Scientist: An arginine stands out on one of the target's helices, a positive charge among leucines and a tyrosine. The target is UPF0102 protein DBX93_03255 from Eubacteriales: MTTKNIGDRGEALAARELKKHGYRILAKNFRSAHGEIDIIAEDRDVLVFVEVKTRKDCAGNFDAYGLPCEAVNADKQRHILYTARVFLAQHPTDKYIRFDVIEVYLGKDVRINHIESAFEAR

The binder is a nanobody, and it starts as: EVKLVESGGGLVQPGGSLRLSCAASGSVSSLDPMGWYRQTPGKQRDLVADIESDGITYYGDSVKGRFTISRDNTKNTVYLQMNSLKPEDTAVYYCYGWLTISKIYWGQGTQVTVSS

Folding the sequences together gives this model.
Amino acid sequence: MTTKNIGDRGEALAARELKKHGYRILAKNFRSAHGEIDIIAEDRDVLVFVEVKTRKDCAGNFDAYGLPCEAVNADKQRHILYTARVFLAQHPTDKYIRFDVIEVYLGKDVRINHIESAFEAR
Amino acid sequence: EVKLVESGGGLVQPGGSLRLSCAASGSVSSLDPMGWYRQTPGKQRDLVADIESDGITYYGDSVKGRFTISRDNTKNTVYLQMNSLKPEDTAVYYCYGWLTISKIYWGQGTQVTVSS
């Protein structure tokens, strides 16, 4: 399975998880000149911008060598924020804005960890 | 209350230059980022240029190399230097500024027309 196929599967599973918890998917792979947001979703109260992190053989917060799975770094956060502003300029809303991470672990069984408010807008 | 006041639009020949400015007035500490969108009739607004308070800039592909954005943080003012203007640059140019991720302010728009 290629890196792209692993990522595509992770994003599909994350979208399914969001729908299962009452979110409506507004966009997938929304791009700007300077970044991409994997999933944009909403419920009645919140518009959420989701980064999906797909891993194989990562138990809990560590990879096979005991190192923690990577958080969204500052440069990635900056590009996500830029891209979110592009979306919001095109789709005004009064909802609360949230930035989430969904971790998808593809092992023997699929495990999904939804981290609400993984980082804050400045 | 924040208001964005734009100036510098007008009519110019192809190959010419214009400089737009946009000043934020009202009681705000700062807007970050600030920038410009443009709109031709029947189309959505396109990003022209954007600048963060720390000086990081973003440009739309069609203007890169021809337009330069800058800002004066002490005046909450952004400037757009537009060089080598083409007829396809004809549009209403809107200044914007973000107060928070959920609050954007827009200027009234200024017409730029590039025609011989």

How does it meet that arginine?

Colleague: Every structure and outcome here comes from computation, not measurement. Numbering each chain sequentially, without an antibody scheme, the arginine is the target's R85, and the binder's P33, W98 and I101 lie against it. The binder's E52 and D54 pair with the target's R78 on the same helix. Each mutant is compared with the incumbent, the best design so far.

Scientist: What does Y96D do, in the binder's CDR3?

Colleague: The predicted effect is negative. The tyrosine has no steady target contact, yet with aspartate the binder finds no reliable pose, so contacts cannot explain the loss.

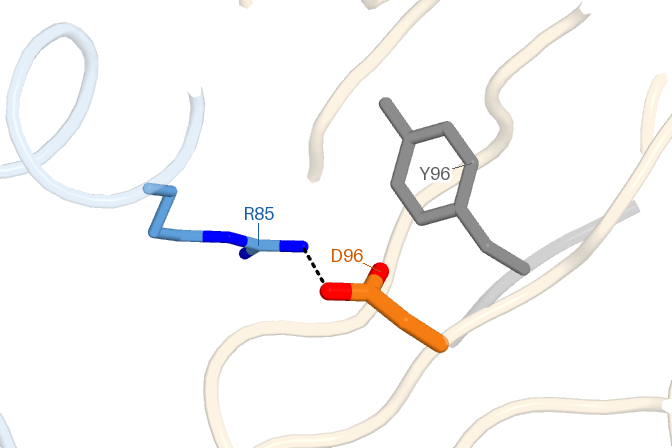
Y96D beside the target's R85, with the old side chain in gray, the new one in orange and target residues in blue. These views use one predicted model apiece and draw its polar contacts as dashes; some don't hold up in repeat predictions, and the text doesn't count them.

Scientist: And I101N, further along that loop?

Colleague: That has a large negative predicted effect. The isoleucine lies against the target's R85, L88, I97, F99 and A121, a mostly nonpolar patch. Asparagine gives no trustworthy pose, probably because a polar amide suits that surface poorly.

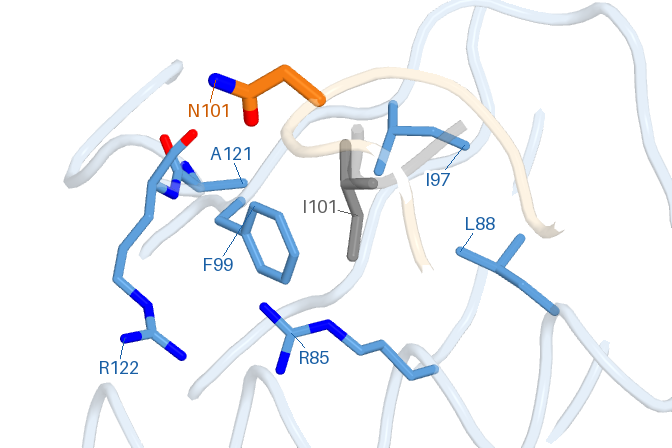
I101N, laid onto the earlier design's pose, with the target's R85, L88, I97, F99, A121 and R122.

Scientist: What about W98Q, also in CDR3?

Colleague: Its predicted effect is negative. The tryptophan covers the target's R85 and L88, whereas the glutamine mutant cannot be placed with confidence. A broad ring presumably covers an arginine stem and a leucine better than a slim polar chain does.

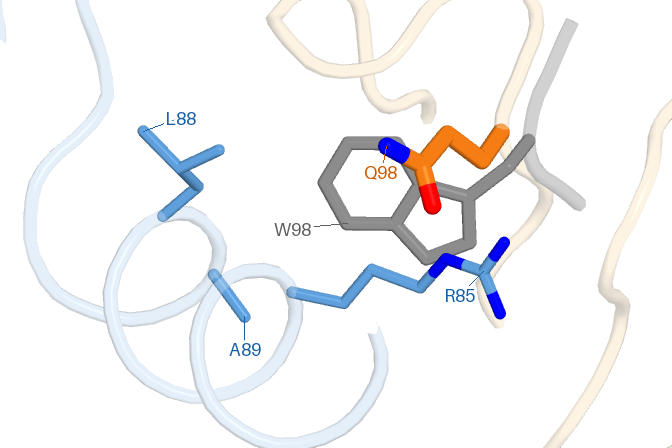
W98Q with the target's R85, L88 and A89.

Scientist: Suppose two CDR3 substitutions come together, Y96D+T100S.

Colleague: The predicted effect is positive, and this mutant becomes the incumbent. The pose shifts, and D96 forms a salt bridge with the target's R85, which the binder's Y37 now hydrogen-bonds to. The binder's P33 reaches the target's L81, while I101 leaves the target's R85, L88 and I97. Position 100 has no steady contact before or after. Since Y96D alone does worse, the serine seems to matter, perhaps through loop shape, but T100S is not tested by itself.

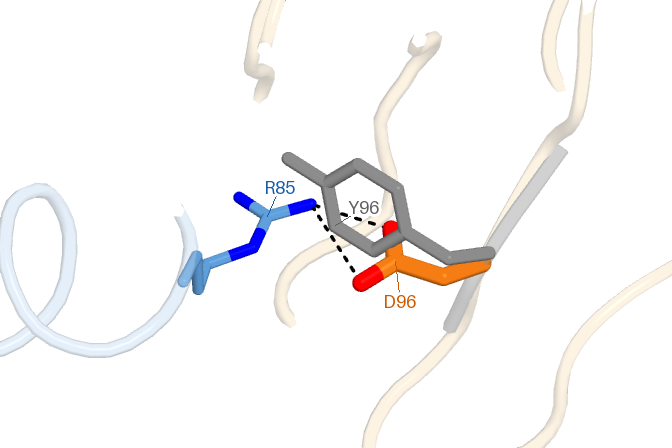
Y96D near the target's R85, with the old binder laid onto the new pose.

Scientist: How does Y58F fare, in CDR2?

Colleague: It has a positive predicted effect and is carried forward. Both rings rest on the target's H34, R78, H79 and Y82, and the binder's D50 now touches that Y82 too. Only the hydroxyl is removed, so it may have been paying a cost for leaving water without gaining a hydrogen bond.

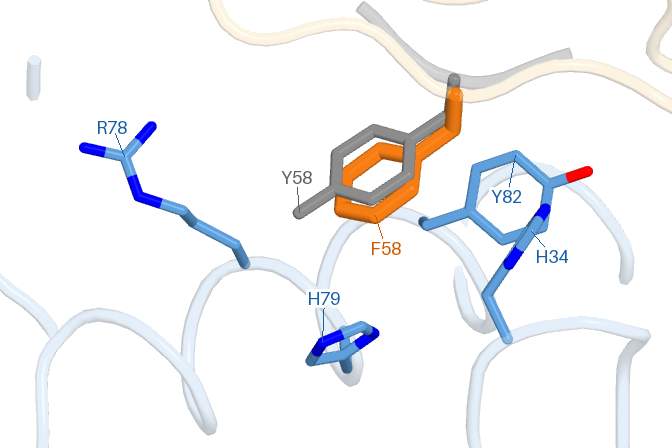
Y58F among the target's H34, R78, H79 and Y82.

Scientist: What happens with I101K in CDR3?

Colleague: The predicted effect is strongly negative. In the incumbent, the isoleucine sits on the target's F119 and A121. Lysine leaves F119 and lies along the target's E120, A121 and R122, forming a salt bridge with E120. That pairing apparently cannot replace nonpolar packing, which fits the asparagine result.

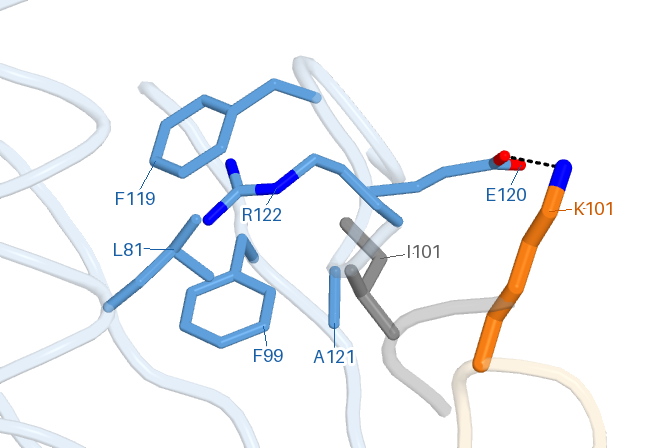
I101K with the target's L81, F99 and F119 through R122.

Scientist: And its neighbor, with S102Y?

Colleague: Negative, by the prediction. The serine's backbone hydrogen-bonds to the backbone of the target's I97, on a strand. Tyrosine loses that bond and only grazes the target's Y96 and I97, and the binder's I104 comes off the target's L88. A bulky side chain may keep the backbones apart.

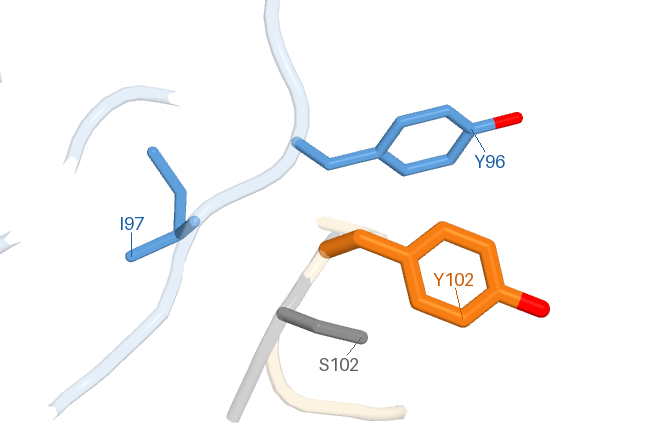
S102Y beside the target's Y96 and I97.

Scientist: Does I56V in CDR2 change anything?

Colleague: The predicted effect is neutral, so the incumbent stays. Both side chains rest against the target's R78, suggesting that isoleucine's extra carbon adds little.

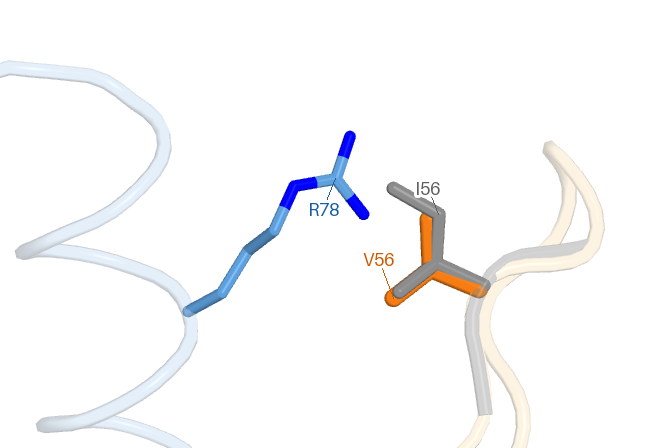
I56V next to the target's R78.

Scientist: What about E52S in the same loop?

Colleague: A large negative effect is predicted. The glutamate lies along the target's R78 and forms a salt bridge with it. Serine, short and uncharged, loses both interactions and merely brushes the target's R122. The binder's Y37 also loses its hydrogen bond to the target's R85. Reach and charge probably both matter here.

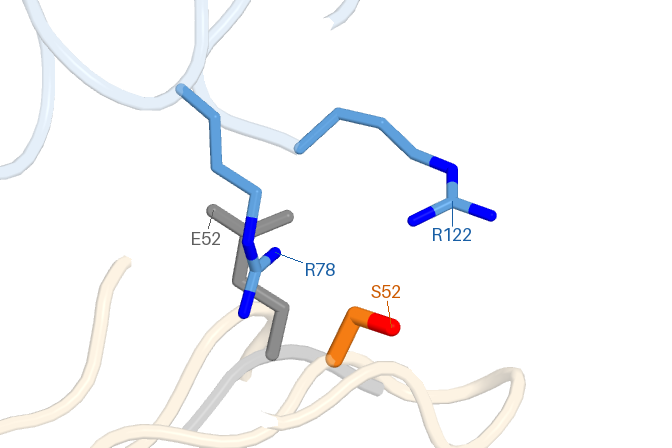
E52S with the target's R78 and R122.

Scientist: How about D50V+S102L, in CDR2 and CDR3?

Colleague: Together their predicted effect is strongly negative. Valine keeps the aspartate's contact with the target's Y82 but cannot keep its salt bridge to R85. Leucine touches the target's Y96, and the backbone bond to the target's I97 disappears, as it does with tyrosine. Either loss could hurt, and this mutant cannot separate them.

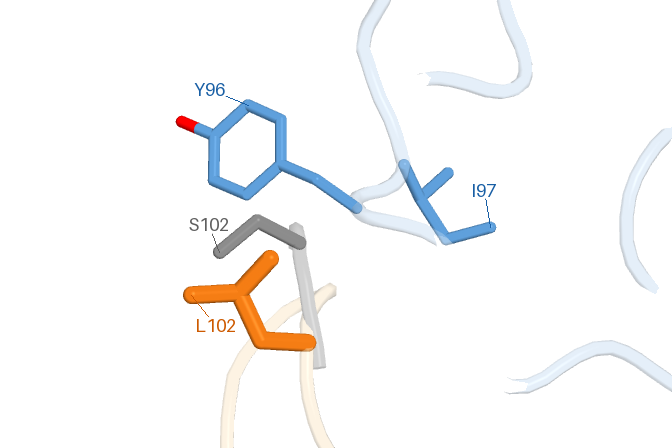
S102L beside the target's Y96 and I97.

Scientist: And D54S+F58I, both in CDR2?

Colleague: The prediction is a large negative effect. The aspartate's salt bridge to the target's R78 goes, and serine makes no steady contact. Isoleucine keeps only R78 from the phenylalanine's partners, giving up the target's H34, H79 and Y82. With a charge and a ring removed at once, neither can take the blame alone.

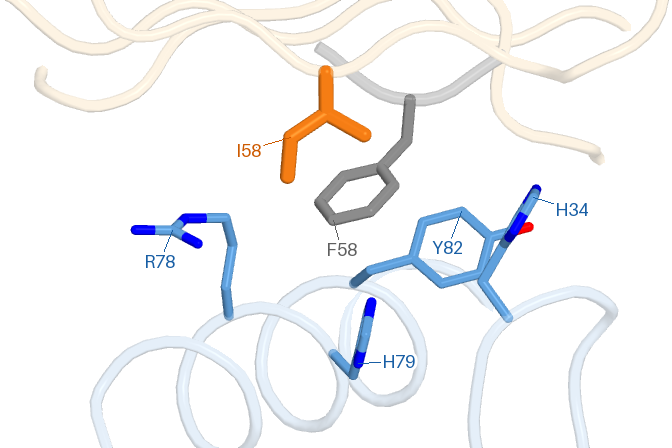
F58I among the target's H34, R78, H79 and Y82.

Scientist: What does I56R do in that loop?

Colleague: Its predicted effect is positive, making it the incumbent. Like isoleucine, the arginine lies against the target's R78, but now like charges sit close together, so the local contacts do not explain the gain. Elsewhere, the binder's Y37 switches its hydrogen bond from the target's R85 to the backbone of Y82, and the binder's Q44 meets the target's V86. The benefit may come from that reseating of the framework.

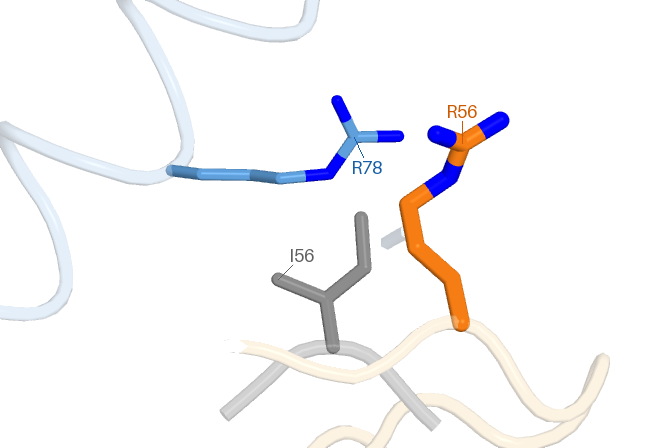
I56R next to the target's R78.

Scientist: And E52Y, nearby in CDR2?

Colleague: Strongly negative is the predicted effect. The glutamate touches the target's R78 and R122, with a salt bridge to R78. Tyrosine keeps only R122, and the binder's R56 also leaves R78. A small replacement and a large one both do badly, which points to the missing negative charge.

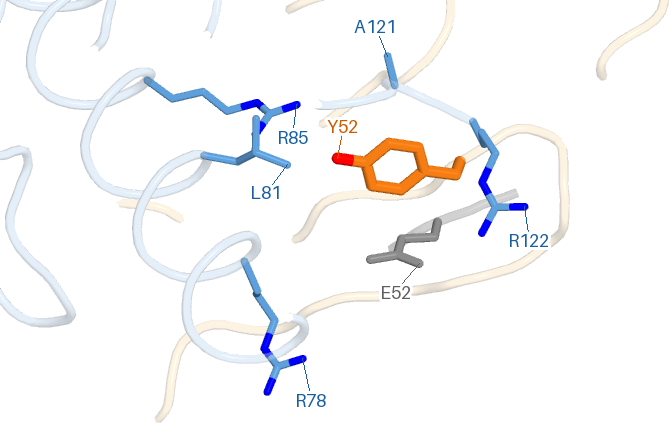
E52Y with the target's R78, L81, R85, A121 and R122.

Scientist: What if R56I+D96Y restores two starting residues, in CDR2 and CDR3?

Colleague: The predicted effect is negative and large. The arginine's contact with the target's R78 and the aspartate's salt bridge to the target's R85 are both given up, and no dependable pose emerges. R56I alone would simply restore the previous incumbent, which does have a pose, so D96 appears to help hold this arrangement.

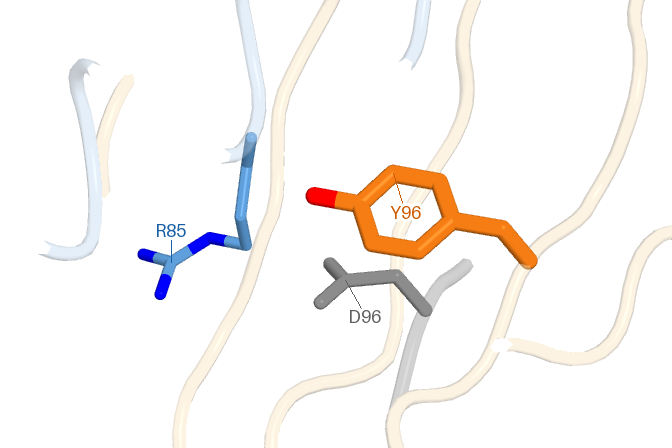
D96Y beside the target's R85.

Scientist: How does D50Q fare in CDR2?

Colleague: It comes out with a negative predicted effect. Glutamine still touches the target's Y82, but a hydrogen bond replaces the aspartate's salt bridge to R85. The pose shifts, and the binder's Y37, Q44 and L47 lose their holds on the target's Y82 backbone, V86 and H34, respectively. The lost charge, the added length or both may be responsible.

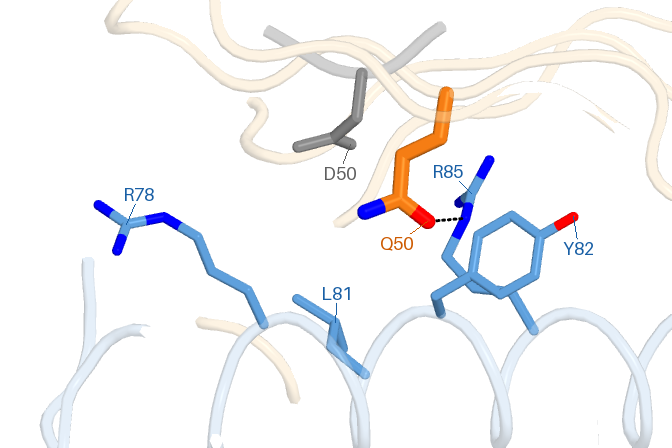
D50Q with the target's R78, L81, Y82 and R85.

Scientist: What about F58W, also in CDR2?

Colleague: That substitution has a strongly negative predicted effect. Phenylalanine fits against the target's H34, H79 and Y82. Tryptophan keeps H34 and touches R78, but loses H79 and Y82, and the binder's D50 and Y37 lose contacts with Y82 as well. The double ring seems too large for this spot.

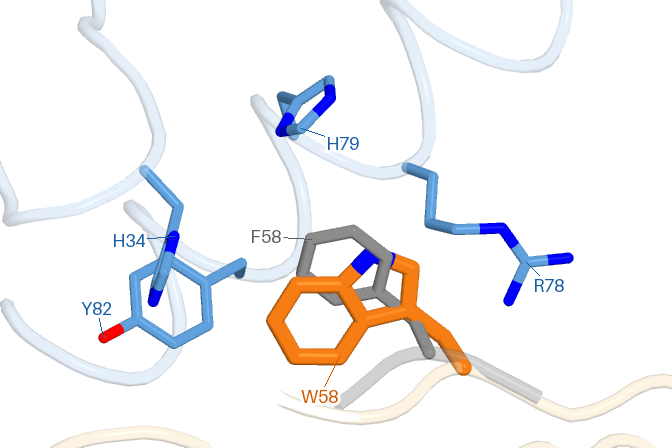
F58W among the target's H34, R78, H79 and Y82.

Scientist: What does P33T do, in CDR1?

Colleague: The predicted effect is heavily negative. Proline rests on the target's L81, and with threonine the binder's placement becomes uncertain. Proline may supply both a nonpolar contact and a restrained backbone that shapes the loop.

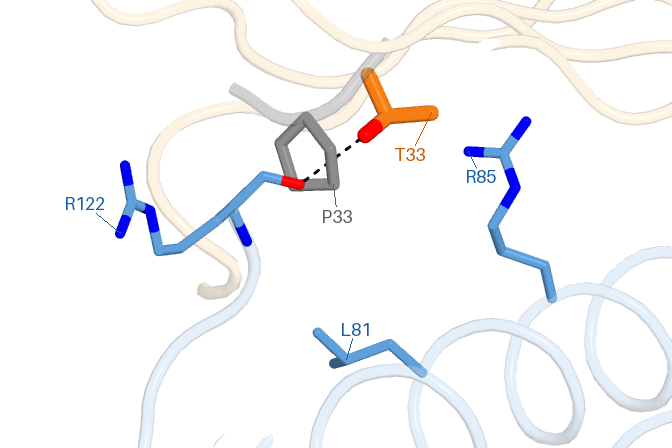
P33T with the target's L81, R85 and R122.

Scientist: And P33N at the same position?

Colleague: Here too a large negative effect is predicted. Asparagine leaves the target's L81 for R122, hydrogen-bonding to its backbone, as the binder's S53 now does. Meanwhile the binder's W98 loses the target's L88, and R56 loses the target's R78. New bonds to the target's tail apparently do not make up for poorer packing on the helix.

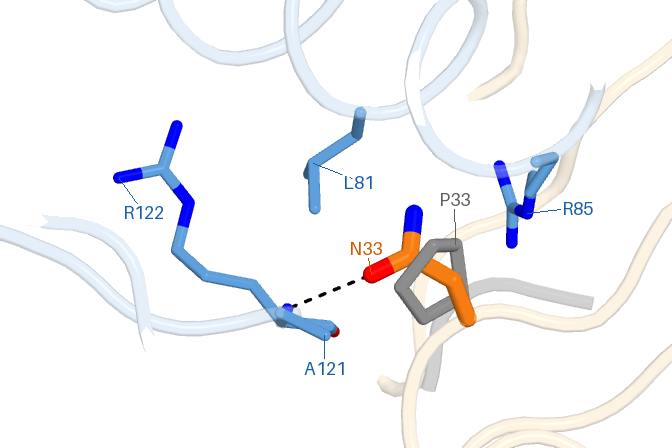
P33N with the target's L81, R85, A121 and R122.

Scientist: How about D50E+R56Y, both in CDR2?

Colleague: Their joint predicted effect is negative. Glutamate keeps the aspartate's contact with the target's Y82 and its salt bridge to R85, and tyrosine stays on the target's R78 without the like charge. Yet the binder's Y37, Q44 and L47 lose the same contacts as with D50Q. That hints that extra length at position 50 unseats the framework, though R56Y may contribute.

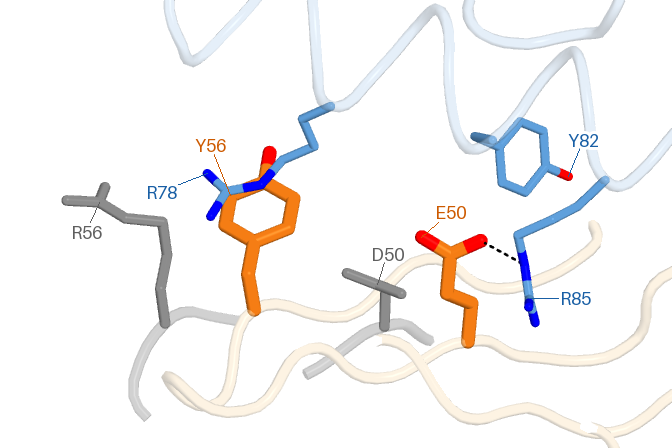
D50E+R56Y with the target's R78, Y82 and R85.

Scientist: Which design is best overall, then?

Colleague: The one carrying I56R+Y58F+Y96D+T100S. Its predicted binding is far better than the starting design's, with moderate confidence in the modelled interface. Its sequence is: EVKLVESGGGLVQPGGSLRLSCAASGSVSSLDPMGWYRQTPGKQRDLVADIESDGRTFYGDSVKGRFTISRDNTKNTVYLQMNSLKPEDTAVYYCDGWLSISKIYWGQGTQVTVSS

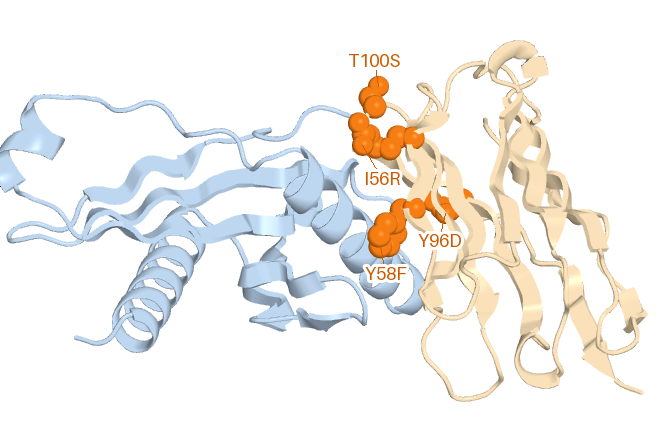
The whole final complex, with the target in pale blue, the binder in pale orange and side chains that differ from the start as orange spheres.

Scientist: So what does this target want from a binder?

Colleague: The predictions favor acidic side chains facing its helix arginines: the binder's E52 for R78, and D50 and D96 for R85, with D96 helping only in designs that also carry S100. Around those, they favor fitted nonpolar packing. The binder's F58 meets the target's H34, H79 and Y82, and P33 meets the target's L81. The binder's W98 spans the target's L81, R85, L88, I97 and F99, while I101 covers the target's F99, F119 and A121. A small serine at binder position 102 goes with backbone pairing to the target's I97, and arginine is preferred at position 56 for reasons that remain unclear.

The predictions disfavor polar replacements at binder positions 33, 98 and 101, removing the acid at 52, bulk at 102, a larger ring at 58 and probably a longer side chain at 50. A new salt bridge or hydrogen bond is not expected to pay off if it costs that close packing.